The starting design is an antibody Fv modelled against a DNA polymerase IV (Family X)-like protein from Kosmotoga sp.

Target sequence: MEKNEKKTVSKLALVRQFEILARLLEIIRENPFKIRAYRFAARIIRNFPKDELNELDIKKLSELKGIGTAVVSKSLEFLEQGKISKLEEVKSLFPNSILKLSIETELPSKIISVLWKDYGIIKPESIVEFLEKHKDAFKIPESEKRKIKELLI

Starting design: VH: EVQLVESGGGLVQPGGSLRLSCAASGFTLSDYVMHWVRQAPGKGLEWVASINLPDGETSYADSVKGRFTISADTSKNTAYLQMNSLRAEDTAVYYCARDGYDEDDDDYYYYIGIQYWGQGTLVTVSS VL: DIQMTQSPSSLSASVGDRVTITCRASQSILDFLAWYQQKPGKAPKLLIYSASTLLSGVPSRFSGSRSGTDFTLTISSLQPEDFATYYCQQYFFKKLTFGQGTKVEIK

This is the structural model for those sequences.
């Protein structure tokens, strides 16, 4: 019986999954230790010496400090299914416009938390208006604001 | 102030058992990685075991695997090392220790080595 | 599995000397290497982490460097309080590994 060693996933795609997970957890103000654990895992995996990871490569991650069974199991899930169930669950907590803002822009997570969780802003035009109103306080580059407007409107 | 105080060392016969305690103060144990590191008389440092308390995962040196168990009681802010089937080569000073981390570098340097150490407790395994 | 080979095992030096201690990892550990100082009867003290970053409060005469899997601890001008045993230690893997130690003695 041939092992599933032929199936691979891009290292950078896997890294991106954990970067997004950490960012979304930060936006909803989850336990900082969990956020740091996923962010750290992304950093360590990025330094793995192969561009494509098979099942054996992913299982070897368990030997690395800071990489627990949760990271390994999610990486295997991503290899097998092309998605991580926990990440999809967390995404479902986000209004559509907030999720697009979170995933597709470089806007600081704290700004997204403030506008969504503190001010209750979720509508695309209201998001753009809020960021424009507070542009000096947030120091958002004009190019990033234009990108956000195009993304949401 | 972070403090770690080991206790429970002593003289024990080969094949015996002993439980070491590490009382922690100045931080919440359940947020950190804890270690036991030992040093035989006149010898170097040897890592023994670790527990990542946030997820409960443990790791052991090959020399102690199956004989030693690291654990914690977070309600008492105390870590433990249960040592069974003790051998003469287990004779050492046992240090309880905690990882440090760089609070100013959220992105890159979560762990910075073993920053905090207890004063050690002596375990002697002898007939 | 990973071995940390430290050299020399001991050295004799005078106050004011430049002291260099090396540590070689048997495989890549990136920059995940720490240096510790230990005096007789005391617990080890962390000096350097991430191969070259000094812990706050450690004198600037201590420095660390990396070239591939080779790591170096340097004391630029040895002081009386620096006579101790020094250990390198990798923390890239969960199974932590210390070097054998280098005893720095007064000449």
């Amino acid at each position: 019986m041939e092992k599933n060693e032929k199936k691979t996933v891009s290292k950078l795609a896997l890294v991106r999954q954990f970067e997004i997970l950490a960012r979304l957890l930060e936006i909803i103000r989850e336990n900082p230790f969990k956020i740091r654990a996923y962010r750290f895992a992304a950093r360590i995996i990025r330094n793995f010496p192969k561009d494509e990871l098979n099942e054996l490569d992913i299982k070897k991650l368990s030997e690395l400090k800071g990489i627990g069974t949760a990271v390994v199991s999610k990486s295997l899930e991503f290899l097998e299914q092309g998605k991580i169930s926990k990440l999809e669950e967390v995404k479902s907590l986000f209004p559509n416009s907030i999720l697009k803002l979170s995933i597709e822009t470089e806007l600081p997570s704290k700004i997204i938390s403030v506008l969504w969780k503190d001010y209750g802003i979720i509508k695309p035009e209201s998001i753009v208006e809020f960021l424009e109103k507070h542009k000096d306080a947030f120091k958002i580059p004009e190019s990033e604001k234009r990108k956000i407007k195009e993304l949401l409107i | 102030e972070v403090q770690l105080v080991e206790s429970g060392g002593g003289l024990v016969q080969p094949g015996g058992s002993l439980r070491l305690s590490c009382a922690a103060s100045g931080f919440t144990l359940s947020d950190y990685v804890m270690h036991w590191v030992r040093q035989a008389p006149g010898k170097g440092l040897e890592w023994v075991a670790s527990i990542n308390l946030p997820d409960g995962e443990t790791s052991y040196a090959d020399s102690v695997k199956g004989r030693f168990t690291i654990s914690a009681d977070t309600s008492k802010n105390t870590a433990y090392l249960q040592m069974n089937s003790l051998r003469a080569e287990d004779t050492a000073v046992y240090y309880c220790a905690r990882d440090g981390y760089d609070e100013d570098d959220d992105d890159y340097y979560y762990y910075i080595g073993i920053q905090y150490w207890g004063q050690g407790t002596l375990v002697t395994v002898s007939s | 599995d990973i071995q940390m080979t430290q050299s020399p095992s001991s050295l004799s030096a005078s106050v004011g000397d430049r002291v260099t201690i090396t540590c070689r990892a048997s495989q890549s550990i990136l920059d995940f290497l720490a240096w510790y100082q230990q005096k007789p009867g005391k617990a080890p003290k962390l000096l350097i982490y991430s191969a070259s970053t000094l812990l706050s409060g450690v004198p600037s005469r201590f420095s660390g460097s990396r070239s591939g899997t080779d790591f170096t601890l340097t004391i630029s001008s040895l002081q009386p309080e620096d006579f101790a045993t020094y250990y390198c230690q990798q923390y890239f893997f969960k199974k932590l590994t210390f070097g054998q130690g280098t005893k720095v003695e007064i000449k």

Numbering is sequential along each chain. Heavy-chain CDR-H3 lies across the target's helical F33, R36, R39, F40 and R43, and its D99 pairs with the target's loop residue K65. Light-chain CDR-L1 meets F40, I44 and N47, while CDR-L3 follows the target from S62 to I67. All structures and changes in binding here are computed, not measured.

## Design 1

Q: What follows from heavy-chain P54I and Y110H with light-chain Y91K and F92H?

A: Predicted affinity is lower, and no reliable pose emerges. Heavy-chain P54 and Y110 had both covered the target's F33, and light-chain F92 its L64. Polar histidines may suit these surfaces poorly, but no swap is isolated.

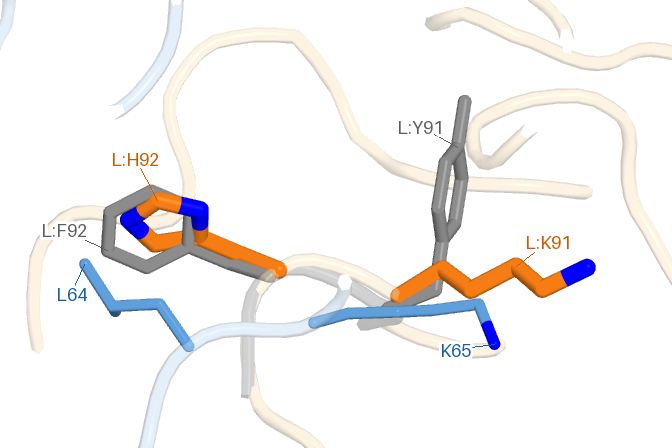
Light-chain F92H and Y91K near target L64 and K65, with old side chains gray, new ones orange and target residues blue. These views use one predicted model apiece and draw its polar contacts as dashes; only those that persist from model to model count as bonds in the text.

## Design 2

Q: How do light-chain D31A and K94P fare?

A: The pair is predicted to be very damaging, leaving placement uncertain. D31 had no lasting contact, whereas K94 hydrogen-bonded to the target backbone at S62, E63 and I67. Proline lacks both lysine's amine and a backbone NH, making it the likelier cause.

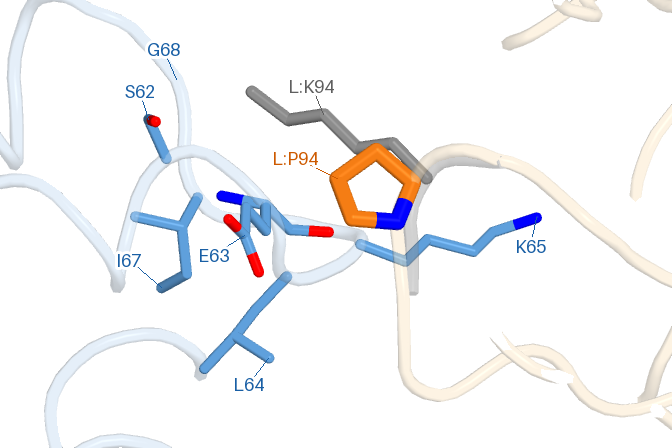
Light-chain K94P laid onto the earlier pose, beside target S62, E63 and I67.

## Design 3

Q: What about heavy-chain D31E and Y111F with light-chain K95P?

A: This is a far poorer predicted binder, without a dependable pose. Heavy-chain Y111 had rested against the target's F40 and K65, and D31 grazed F33. Light-chain K95 made no consistent contact, but proline there might distort CDR-L3.

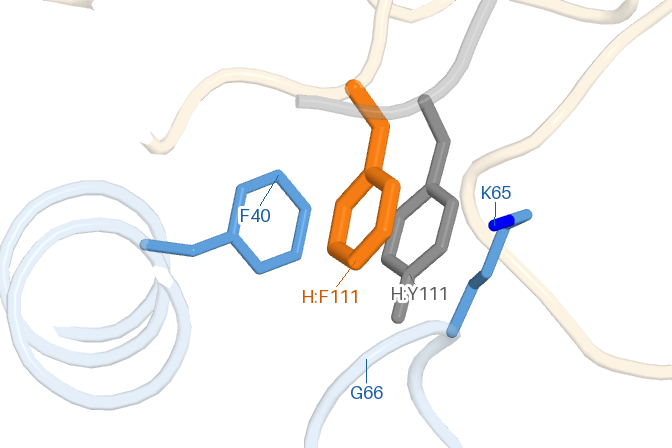
Heavy-chain Y111F near target F40 and K65.

## Design 4

Q: What do heavy-chain D31E, D106E and Y110F do?

A: They are predicted to be tolerated, with no clear gain, so the start remains the running best. F110 keeps the target's F40 but releases F33 and R36, suggesting the hydroxyl is dispensable. The acidic swaps involve only marginal contacts.

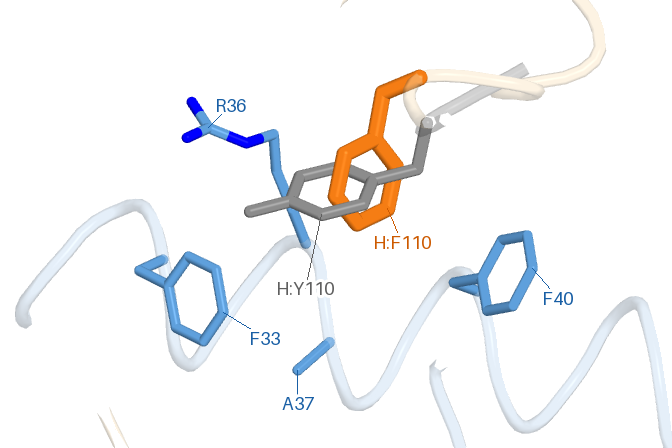
Heavy-chain Y110F near target F33, R36 and F40.

## Design 5

Q: What happens with heavy-chain H35W, Y110M and Y111D?

A: The modelled interaction gets weaker. W35 presses against the target's K65 and D111 forms a salt bridge with it, but M110 shifts to R43, and neither 110 nor 111 still covers F40. Losing those rings plausibly outweighs the new charge pair.

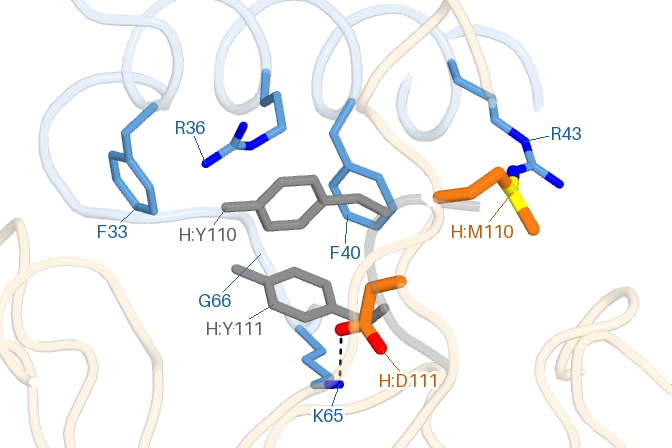
Heavy-chain Y110M and Y111D near target F40, R43 and K65.

## Design 6

Q: How do heavy-chain V33D and Y110F combine with light-chain F93Y?

A: Predicted affinity is higher, making this the running best. In CDR-H1, D33 adds a salt bridge to the target's K65 where valine made no lasting contact. Light-chain Y93 retains the target's E63 and L64, and heavy-chain F110 again keeps F40. The salt bridge is the likeliest contributor.

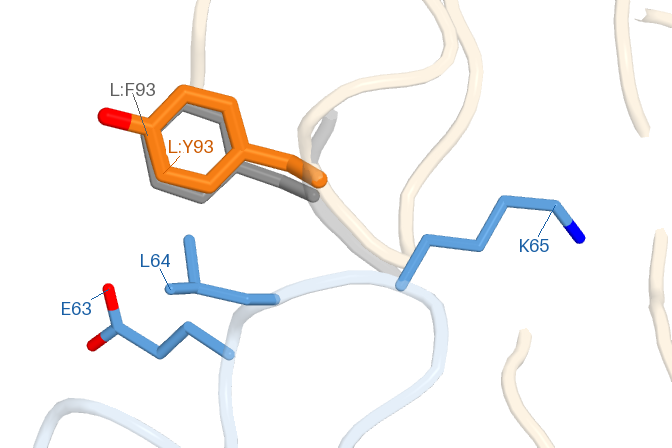
Light-chain F93Y beside target E63, L64 and K65.

## Design 7

Q: What comes of heavy-chain D31E, Y108G and Y109G with light-chain F32Y?

A: The set is predicted to be advantageous and is carried forward. Heavy-chain E31 stays against the target's F33, but G108 gives up R43, and light-chain Y32 loosens from F40 and I44. Meanwhile, heavy-chain Y101 reaches R36 and D105 pairs with R43. Flexible glycines may let CDR-H3 settle differently.

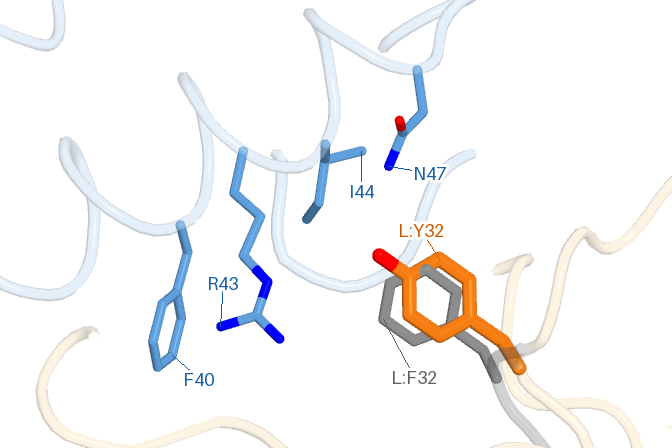
Light-chain F32Y near target F40, I44 and N47.

## Design 8

Q: What is the effect of heavy-chain E31M, D105F and F110Y with light-chain Y93Q?

A: This is a poorer predicted binder. Heavy-chain F105 finds the target's R39 and F40, but D105's and D107's salt bridges to R43 disappear. Y110 trades R43 and I44 for R36, and light-chain Q93 merely brushes E63 and L64. Lost charge pairing and looser packing may both matter.

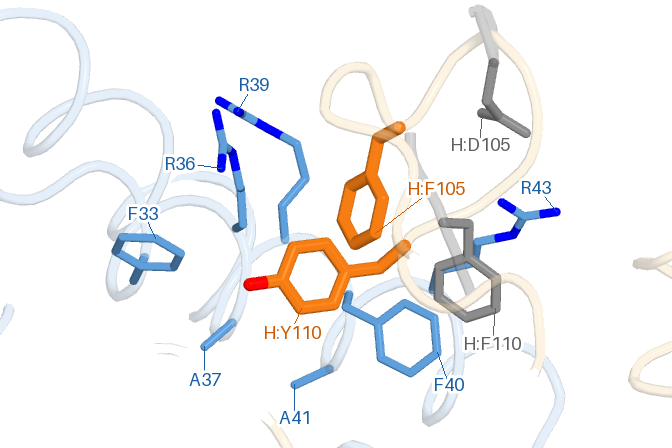
Heavy-chain F110Y and D105F near target R36, R39, F40 and R43.

## Design 9

Q: What results from heavy-chain Y101F and F110L with light-chain F92W and Y93L?

A: The combination is predicted to be damaging. Heavy-chain F101 cannot keep the hydrogen bond to the target's R36, and both it and L110 leave F40. Light-chain W92 adds I44, but L93 loses L64. Thinner hydrophobic coverage is a plausible cause.

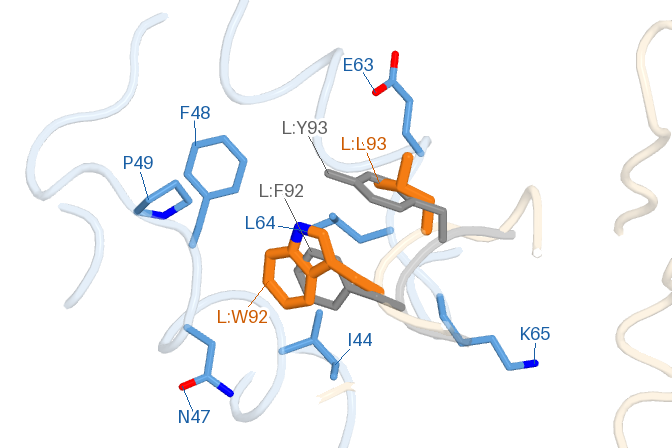
Light-chain F92W and Y93L near target I44, E63 and L64.

## Design 10

Q: How do heavy-chain D55N and D107L fare with light-chain L30R?

A: The modelled interaction gets stronger, giving a new running best. Light-chain R30 adds a hydrogen bond to the backbone of the target's N47. Heavy-chain N55 still only skims G68, but nearby E57 now engages G68 and hydrogen-bonds to T69. L107 replaces the R43 salt bridge with packing, so that charge pair seems expendable.

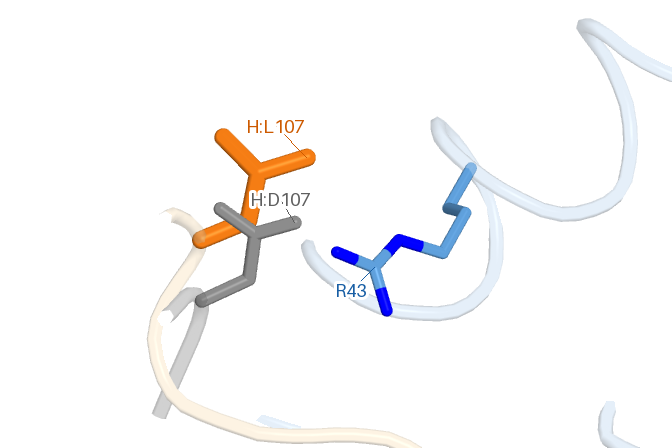
Heavy-chain D107L beside target R43.

## Design 11

Q: What do light-chain R30S and L96Y change?

A: Predicted affinity is essentially unchanged, and neither is kept. S30 still hydrogen-bonds to the target's N47, and Y96 gains a hydrogen bond to K65, while heavy-chain E57 slips off G68. Gains and losses may cancel.

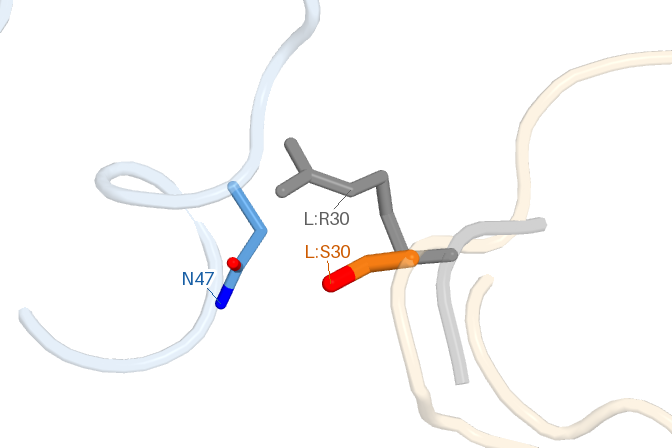
Light-chain R30S beside target N47.

## Design 12

Q: What follows from heavy-chain Y111F and light-chain Y32F?

A: This is a better predicted binder and becomes the running best. Heavy-chain F111 adds the target's I44 to F40 and K65. Light-chain F32, the original residue, lies against N47 instead of hydrogen-bonding to it. Heavy-chain Y101 loses R36 and D105 its R43 salt bridge, so closer nonpolar packing may be compensating. Y111F now seems an unlikely sole cause of design 3's setback.

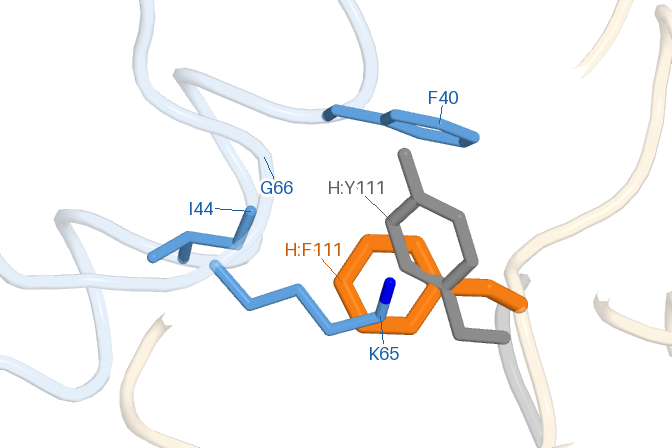
Heavy-chain Y111F near target F40, I44 and K65.

## Design 13

Q: What happens with heavy-chain D33E and F110L plus light-chain F92E?

A: Predicted affinity is much lower. Heavy-chain E33 preserves the salt bridge to the target's K65, but L110 loses R43 and I44, and neighbouring rings also lose contacts. Light-chain E92 keeps its backbone bond to K65 yet drops N47 and puts a charge beside L64. Removing both rings probably loosens the aromatic cluster.

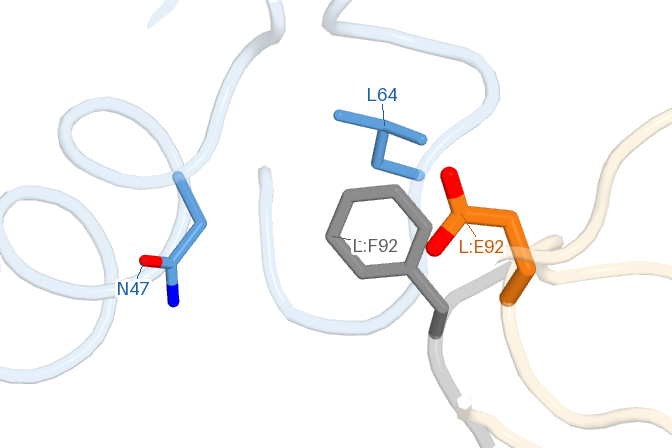
Light-chain F92E near target N47 and L64.

## Design 14

Q: What do heavy-chain D99M and Y101E do?

A: The modelled interaction gets far weaker, and the pose changes. D99's salt bridge to the target's K65 and Y101's contact with F40 vanish; M99 instead grazes D136 and E101 meets K139. Either loss could have dislodged the binder.

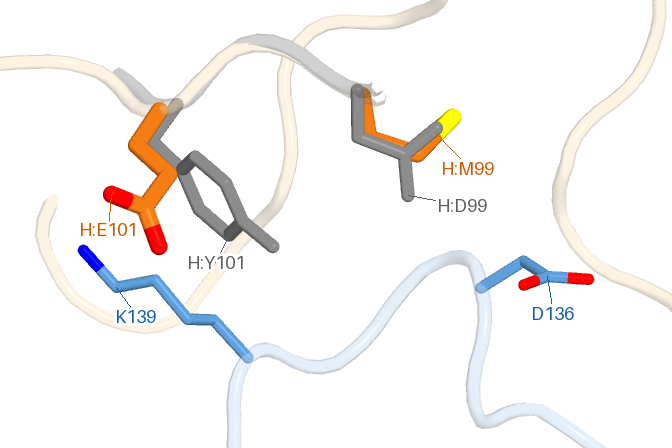
Heavy-chain Y101E and D99M near target D136 and K139, with the old binder laid onto the new pose.

## What the predictions favor

Design 12 is the best overall, a far better predicted binder than the start, with a confidently modelled interface. It carries heavy-chain D31E, V33D, D55N, D107L, Y108G, Y109G, Y110F and Y111F, and light-chain L30R and F93Y.

Final design: VH: EVQLVESGGGLVQPGGSLRLSCAASGFTLSEYDMHWVRQAPGKGLEWVASINLPNGETSYADSVKGRFTISADTSKNTAYLQMNSLRAEDTAVYYCARDGYDEDDDLGGFFIGIQYWGQGTLVTVSS VL: DIQMTQSPSSLSASVGDRVTITCRASQSIRDFLAWYQQKPGKAPKLLIYSASTLLSGVPSRFSGSRSGTDFTLTISSLQPEDFATYYCQQYFYKKLTFGQGTKVEIK

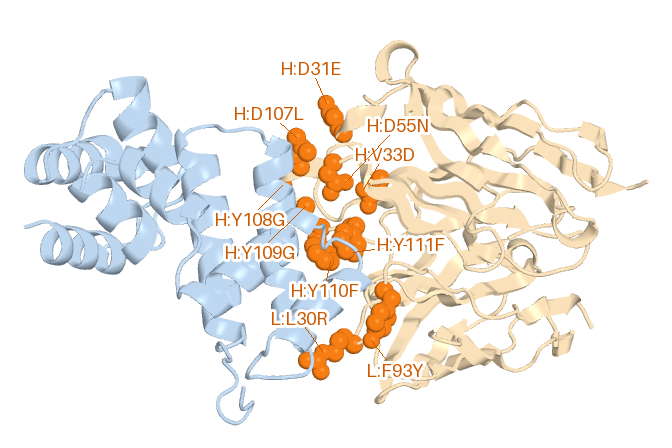
The final complex, with the target pale blue, the binder pale orange and side chains that differ from the start as orange spheres.

Since swaps came in groups, individual preferences are inferences. The predictions favor acids at heavy-chain 33 and 99 for the target's K65, and aromatic rings at heavy-chain 101, 110 and 111 over the patch around F40 and I44. Heavy-chain P54 and L107 cover the target's F33, E57 hydrogen-bonds to T69, and glycines fit at 108 and 109.

On the light chain, they favor rings at 92 and 93 against the target's L64, lysine at 94 for its loop backbone, and a hydrogen-bonding side chain at 30 beside F32 for N47.

They argue against proline at light-chain 94 or 95, charge at light-chain 92, nonaromatic replacements at heavy-chain 110, and giving up aromatic cover on the target's F40 for another salt bridge.